# Editing a minibinder against the transcription elongation factor GreA

The starting design is a helical minibinder of 84 residues that lies against GreA, a transcription elongation factor from Clostridia.

Target sequence: MAKKAYELTYSGLNELHAELEERKTKIAAEIAERLKQAREFGDISENSEFEEATQAKVDNEIRIHEIETILKNATVIEEKRVSKTRVSLGGQVSLRDEETGEEETYLIVGIQEEDIFNGKLSNESPVGSTLIGKQKGQVVEVKTPSGMLKYKIMDISLPKGVHNNDN

Starting binder sequence: MSPEERRRRMRRILRAIERLVEEIERLPETEEERREAREAERLRRKGEAVLAFSGGVLAKDLEDLRRAFYEVRRILRRFRRRRR

This is the structural model for those sequences.
Amino acid sequence: MAKKAYELTYSGLNELHAELEERKTKIAAEIAERLKQAREFGDISENSEFEEATQAKVDNEIRIHEIETILKNATVIEEKRVSKTRVSLGGQVSLRDEETGEEETYLIVGIQEEDIFNGKLSNESPVGSTLIGKQKGQVVEVKTPSGMLKYKIMDISLPKGVHNNDN
Amino acid sequence: MSPEERRRRMRRILRAIERLVEEIERLPETEEERREAREAERLRRKGEAVLAFSGGVLAKDLEDLRRAFYEVRRILRRFRRRRR
Repeated sequence: MAKKAYELTYSGLNELHAELEERKTKIAAEIAERLKQAREFGDISENSEFEEATQAKVDNEIRIHEIETILKNATVIEEKRVSKTRVSLGGQVSLRDEETGEEETYLIVGIQEEDIFNGKLSNESPVGSTLIGKQKGQVVEVKTPSGMLKYKIMDISLPKGVHNNDN
Repeated sequence: MSPEERRRRMRRILRAIERLVEEIERLPETEEERREAREAERLRRKGEAVLAFSGGVLAKDLEDLRRAFYEVRRILRRFRRRRR
């Protein structure tokens, strides 16, 4: 509500504008064609392609509205100096899944820039907020439908796309 | 939709992905099928990360999980067609 600022970097702003344009033009047209083909060839009631296309349309419209709201209320900020020793907004963290041993690296971003599939984790999510201020070697626990997951912080670094603010 | 309701829907989708991946993992017979099964497991793990790390605030997170489910379901359909 009033406490949440829609703070974006110029890079984040540009990415949202590009996504909005793509969703309003290219993606909307692709979904419309999928729906047309599903109606023309098959019975609407029977096929998963119609189900998927209908859901994709709803999801696209919801996301378009979401992006428009973000952009309407956004404040552009400059990137801040990031810590190399504690997890912080704008920093990068490597997490090891303690059950599988697999490691993933995430850039810590504001909630509006979250893109977990592409390695961007919000500092405002329940897990992300727990990570803020933590150091290498600490473990966080997350409850999932498949059980409790444990992630160990393996490294904290500066991302390649962020200017070195040291000195 | 509230963040809690969105997370609840995301949990249901992840469980569906898990069931499909379990079925996929019992089927591979060729190297291409093993690659597809690894992709399905990769999608399950990405979906697990989304559920684990998402606050449920963004509709995009639910969309990403749904797309992951559809892709895993397509992989399973390809396996089933080949078994016929």

All structures and changes in binding described here are computed predictions, and none has been confirmed by measurement.

On the binder's second helix, Val50 and Phe53 rest on a hydrophobic patch that includes the target's Tyr106, Ile116, Phe117 and Tyr151. The following loop passes the target's Ile111 and Glu66. The third helix runs along a largely acidic surface, formed in part by the target's Asp115, Asp59, Glu52 and Glu51. Each trial makes an edit to the parent sequence, meaning the best design so far, and is judged against it.

1. K60R replaces the binder's Lys60, which lies against the target's Arg63 and forms a salt bridge with its Asp115. The binder's predicted grip is thereby loosened. The variant cannot be placed on the target with confidence, so its contacts are unknown. Since arginine keeps the positive charge, its broader end group may be what fits poorly. Lys60 stays.

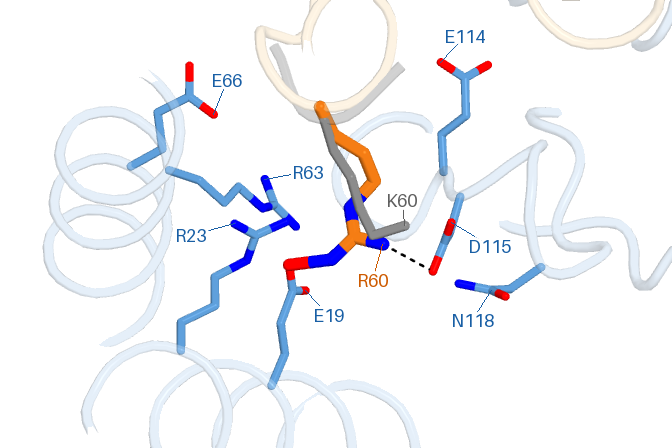
The K60R site, with the old side chain in gray, the new one in orange, and target residues Glu19, Arg23, Arg63, Glu66, Glu114, Asp115 and Asn118 in blue. Only one of the repeated predictions is pictured each time, with dashes for its possible hydrogen bonds; the discussion ignores those that don't recur across predictions.

2. G47S adds a small polar side chain to the second helix, where Gly47 only grazes the target's Phe117. The edit leaves predicted affinity about the same. Serine makes equally little contact, and a few polar contacts disappear elsewhere, including the hydrogen bond from binder Lys46 to the backbone of target Phe117. The position seems to have room for serine but little use for it, and the parent sequence is retained.

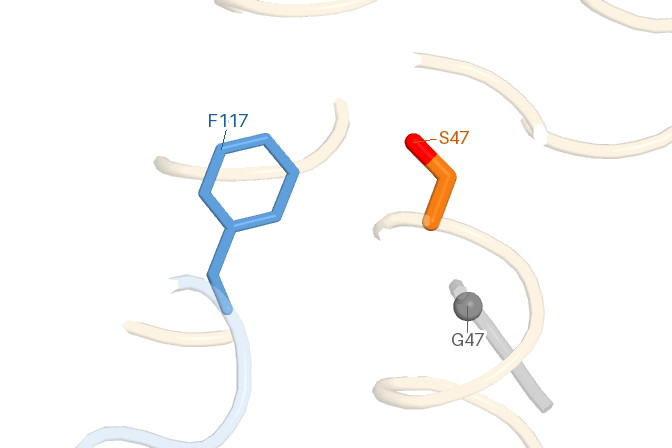
The G47S site beside target residue Phe117.

3. L58F puts an aromatic ring in the binder's loop, where Leu58 rests against the target's Glu66. Our model estimates that the edit boosts binding. Phe58 keeps that contact and also reaches the target's Gln112, although binder Lys46 loses its hydrogen bond to the target backbone. The larger, flatter side chain probably covers more of the surface beside the loop. L58F is carried forward.

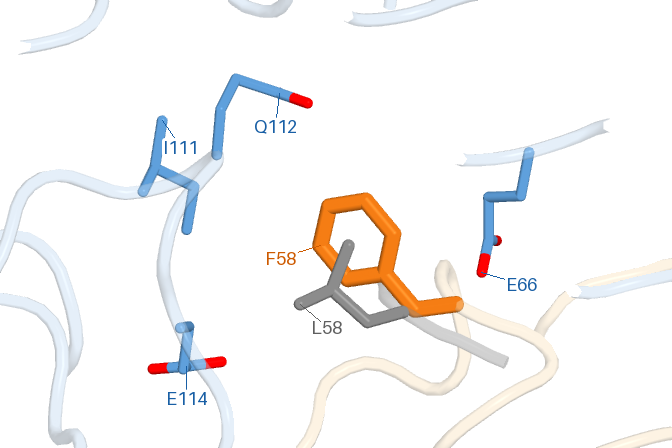
The L58F site with target residues Glu66, Ile111, Gln112 and Glu114.

4. A59G removes the methyl group from the next loop residue, Ala59, whose backbone forms a hydrogen bond with the target's Glu66. As far as predicted binding goes, the edit is beneficial. That bond survives, and new contacts appear: binder Phe58 meets target Tyr6, binder Ser54 bonds to target Glu114, and binder Lys46 pairs with target Glu104. Glycine allows backbone angles that are difficult for alanine, which may let the loop settle more closely. A59G joins the parent sequence.

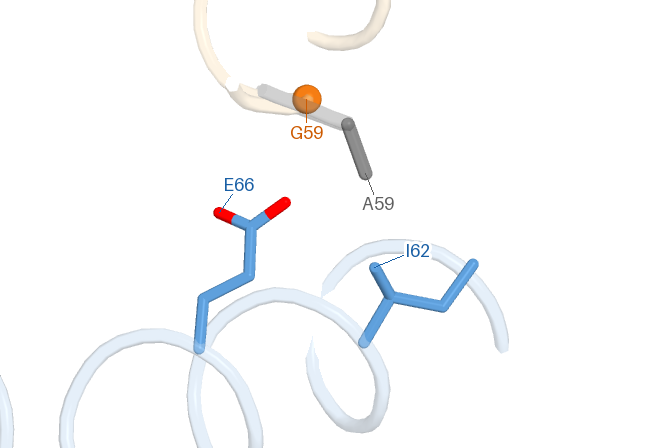
The A59G site with target residues Ile62 and Glu66.

5. K60H substitutes histidine for Lys60, which now lies against the target's Asp115 in a salt bridge, close to the like charge of target Arg23. Applied to this binder, the edit is predicted to be detrimental to binding. His60 still touches Asp115, but a hydrogen bond replaces the salt bridge. Loss of charge may contribute, though arginine also fared worse here, which suggests that lysine's slender, flexible shape matters too. The edit is dropped.

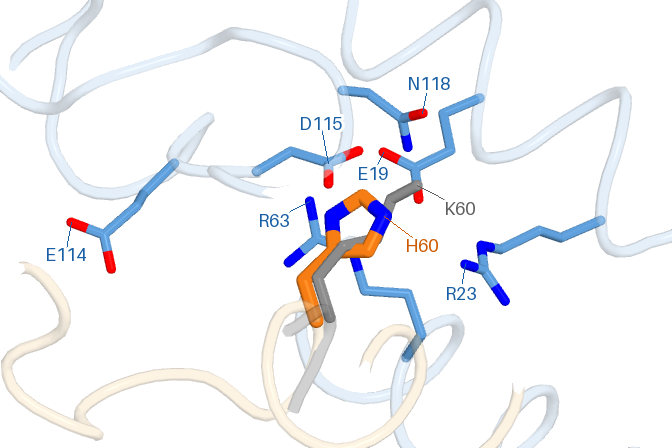
The K60H site with target residues Glu19, Arg23, Arg63, Glu114, Asp115 and Asn118.

6. D64N neutralizes Asp64 on the third helix, which touches the target's Phe117 and sits near its negatively charged Asp115. The variant is computed to engage the target about as strongly as the parent sequence does. Asn64 stays against Phe117 and forms a hydrogen bond with Asp115. Binder Lys46 and Asp61 gain bonds to the Phe117 backbone, while Lys46 loses its salt bridge to target Glu104. These gains and losses may cancel, and Asp64 is kept.

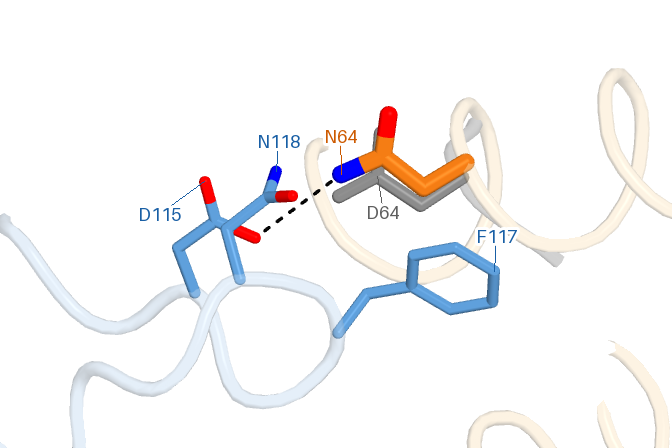
The D64N site with target residues Asp115, Phe117 and Asn118.

7. Y70K places a positive charge farther along the third helix, where Tyr70 leans on the target's Glu52. The binder's modelled grip is thereby greatly loosened. Lys70 touches Glu52 without forming a salt bridge, and the binder's loop loses its contacts from Ser54 to target Glu114 and from Phe58 to target Tyr6. The broad ring probably seats the helix in a way that a flexible chain cannot, even one with a complementary charge. Tyr70 stays.

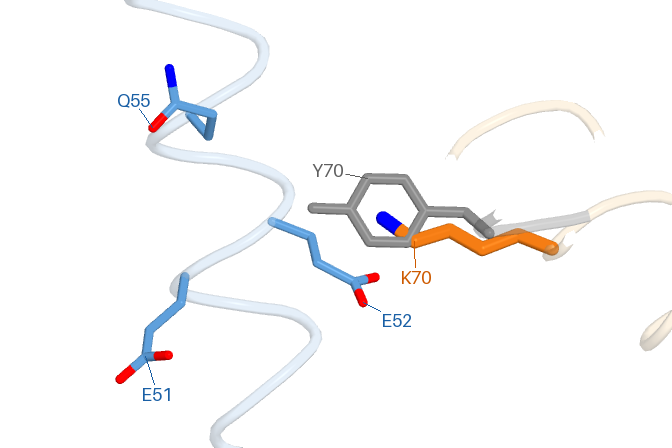
The Y70K site with target residues Glu51, Glu52 and Gln55.

8. G47S is tried again, now with Phe58 and Gly59 present, and with Gly47 still at the margin of the target's Phe117. The edit spares predicted affinity without improving it. Ser47 scarcely reaches the ring, and the salt bridge between binder Lys46 and target Glu104 is lost. The similar result in both backgrounds suggests that the choice between glycine and serine matters little. The parent sequence is unchanged.

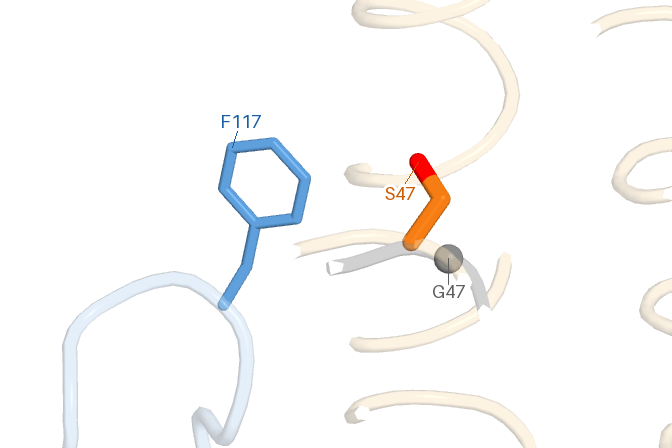
The G47S edit shown next to target residue Phe117.

9. A68W introduces the largest side chain at Ala68, where the third helix meets the target's Phe117. Our model estimates that the edit sharply diminishes binding. No reliable arrangement of the complex emerges, so the cause can only be inferred. A methyl group already reaches Phe117, and an indole ring probably cannot fit without pushing the helix away. Ala68 is retained.

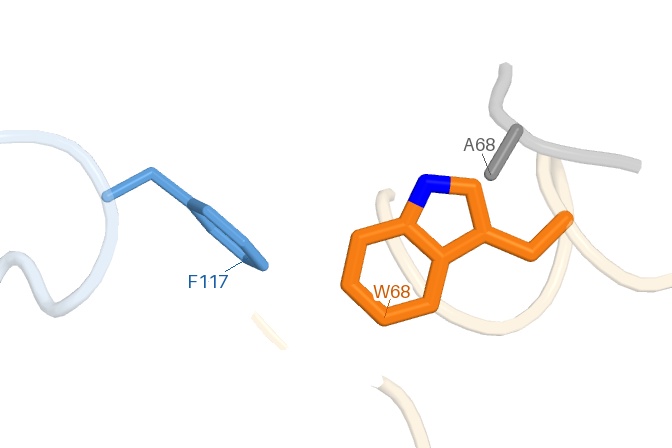
The A68W site beside target residue Phe117.

10. E63D shortens the binder's Glu63, which forms a salt bridge with the target's Arg23 and rests against its Asp59 despite their shared charge. For predicted binding, the edit is strongly detrimental. The variant's position is too uncertain for contacts to be assigned. With one methylene group fewer, the carboxylate may fall short of Arg23 while still being repelled by Asp59. Glu63 stays.

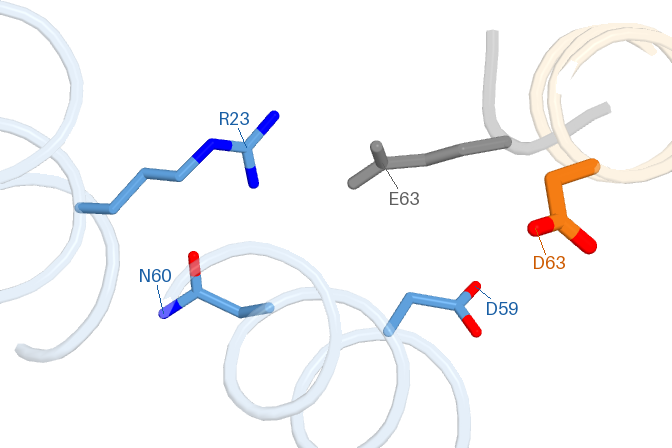
The E63D site with target residues Arg23, Asp59 and Asn60.

11. R66H exchanges the binder's Arg66, which lies against the target's Gln55 and forms a salt bridge with its Asp59. In this binder, the edit is predicted to be beneficial for binding. His66 both touches and hydrogen-bonds to Gln55 and Asp59. Elsewhere, binder Met1 reaches target Ile62 and binder Arg6 pairs with target Glu66, while the losses include the salt bridge from binder Lys60 to target Asp115. A compact polar ring appears to fit this site better than a long charged chain. R66H is carried forward.

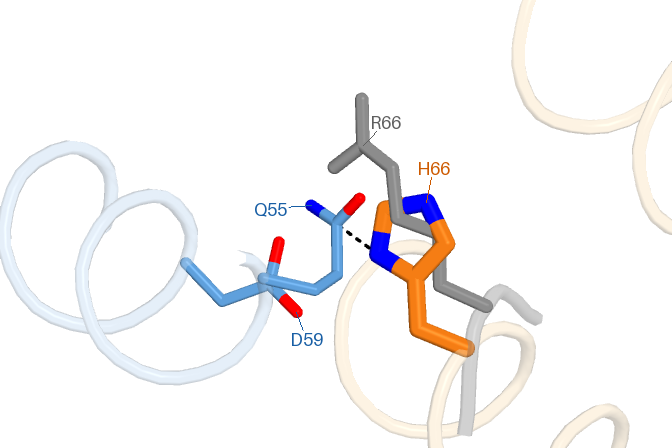
The R66H site with target residues Gln55 and Asp59.

12. G56N adds a side chain to the loop at Gly56, which only brushes the target's Glu114. The variant is predicted to engage the target far less strongly than the parent sequence does. Asn56 adds no real contact. The bond from binder Ser54 to Glu114 disappears, as do the contacts of binder Met1 and Arg6, although some earlier contacts return. The edited residue's own contacts do not explain the result, but the loop may depend on glycine's backbone freedom. Gly56 is kept.

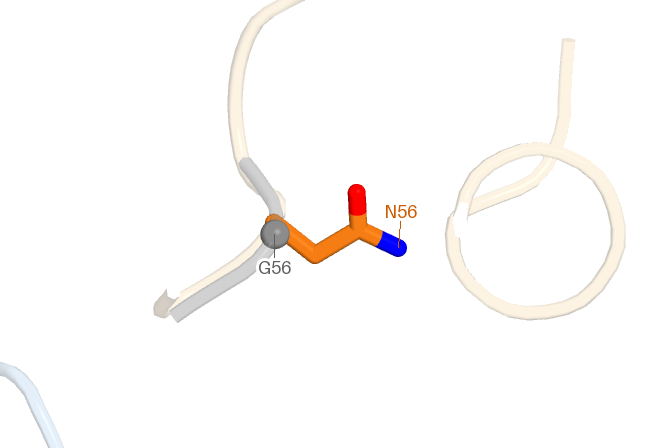
The G56N site, with no target residue near enough to be drawn.

13. H66L puts a nonpolar side chain in place of the binder's His66, which hydrogen-bonds to the target's Gln55 and Asp59. The expected grip on the target is thereby loosened a great deal. Leu66 touches only Gln55, with no hydrogen bonds, and the contacts of binder Met1 and Arg6 are lost. Arginine and histidine both offer Asp59 a polar partner, so leucine's inability to do so is a likely cause. His66 remains.

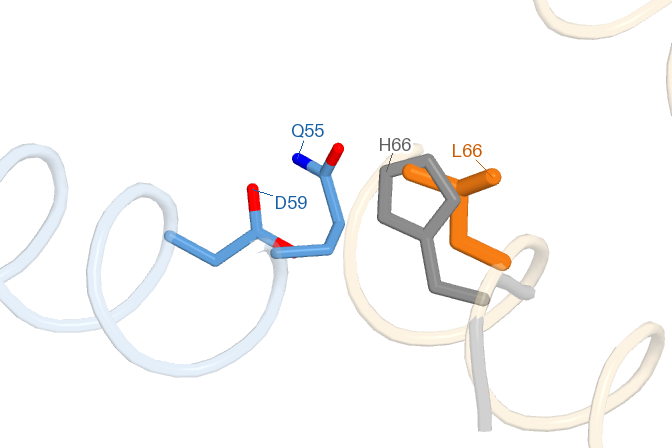
The H66L site with target residues Gln55 and Asp59.

14. D61N removes the charge from the binder's Asp61. This residue sits near the target's acidic Glu114 and Asp115, touches Asp115 and Ile116, and hydrogen-bonds to the backbone of Ile116 and Phe117. The edit compromises predicted affinity. Asn61 bonds to Glu114 instead and gives up the backbone contacts. A carboxylate is a good acceptor for backbone NH groups, and those bonds apparently outweigh the nearby repulsion. The edit is set aside.

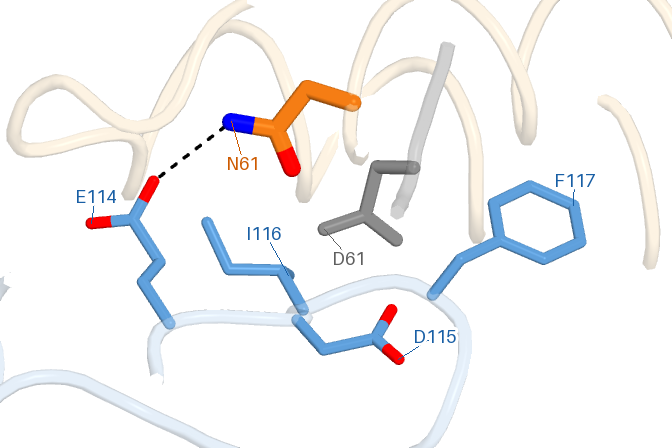
The D61N site with target residues Glu114, Asp115, Ile116 and Phe117.

15. D61L replaces the same aspartate, still bonded to the target's backbone at Ile116 and Phe117, with a hydrophobic residue. Our model estimates that binding is greatly diminished. Leu61 finds no lasting contact, the binder shifts on the target, and its Met1, Arg6 and Leu43 lose their contacts. Together with the milder loss for asparagine, this suggests that hydrogen bonding at this position helps hold the binder in register. Asp61 stays.

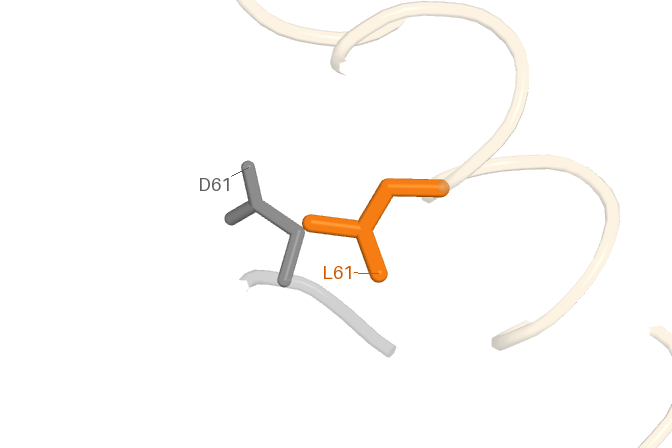
The D61L site, with the old binder superimposed on the new pose and no target residue near enough to be drawn.

16. R74Y substitutes an aromatic residue for the binder's Arg74, which forms a salt bridge with the target's Glu52. As far as computed binding goes, the edit is highly detrimental. Tyr74 has no consistent contact with the target, and the contacts of binder Met1, Arg6 and Leu43 are again lost. The long, positive side chain probably tethers this part of the helix to the acidic surface. Arg74 is retained.

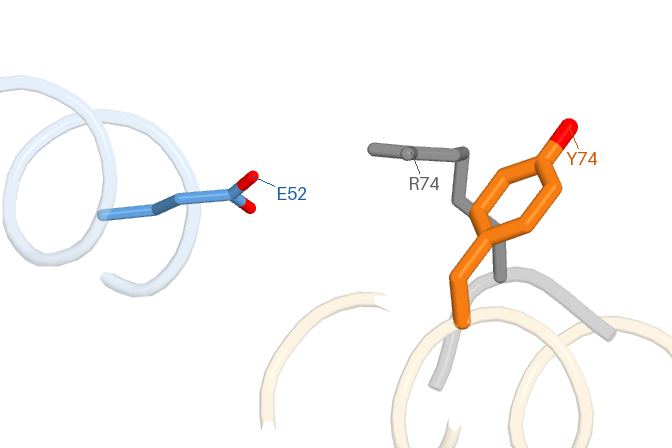
The R74Y site beside target residue Glu52.

The best design overall combines L58F, A59G and R66H, and it is predicted to bind far better than the starting design.

Final binder sequence: MSPEERRRRMRRILRAIERLVEEIERLPETEEERREAREAERLRRKGEAVLAFSGGVFGKDLEDLHRAFYEVRRILRRFRRRRR

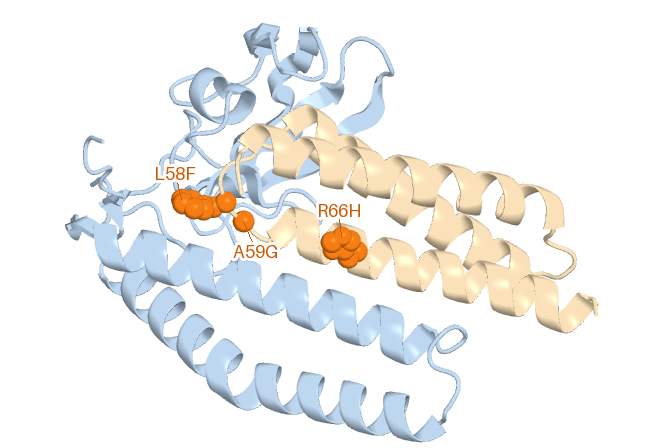
The whole final complex, with the target in pale blue, the binder in pale orange, and the side chains that differ from the start as orange spheres.

Against this target, the predictions favor a binder that covers the hydrophobic patch and places polar side chains precisely along the neighboring acidic surface. Binder Val50 and Phe53 supply much of the hydrophobic cover, although neither is tested by an edit. Beside the target's Phe117, the small Ala68 is much preferred to tryptophan. In the binder's loop, an aromatic residue at 58 and glycines at 56 and 59 are favored, with Phe58 resting among the target's Tyr6, Glu66, Ile70 and Ile111.

Along the binder's third helix, the predictions favor lysine at 60, aspartate at 61 to bond with the target's backbone, and glutamate at 63 to reach target Arg23. They also favor histidine at 66 to bond with target Gln55 and Asp59, and a tyrosine at 70 and a positive arginine at 74 against target Glu52. Serine at binder position 47 and asparagine at 64 are tolerated without gain. The edits to avoid are bulk at 68, nonpolar replacements at 61 or 66, and loss of the ring at 70 or the charge at 74. Charge alone is a poor guide, since predicted binding falls when it is conserved in K60R and E63D, and also when a like charge is removed in D61N.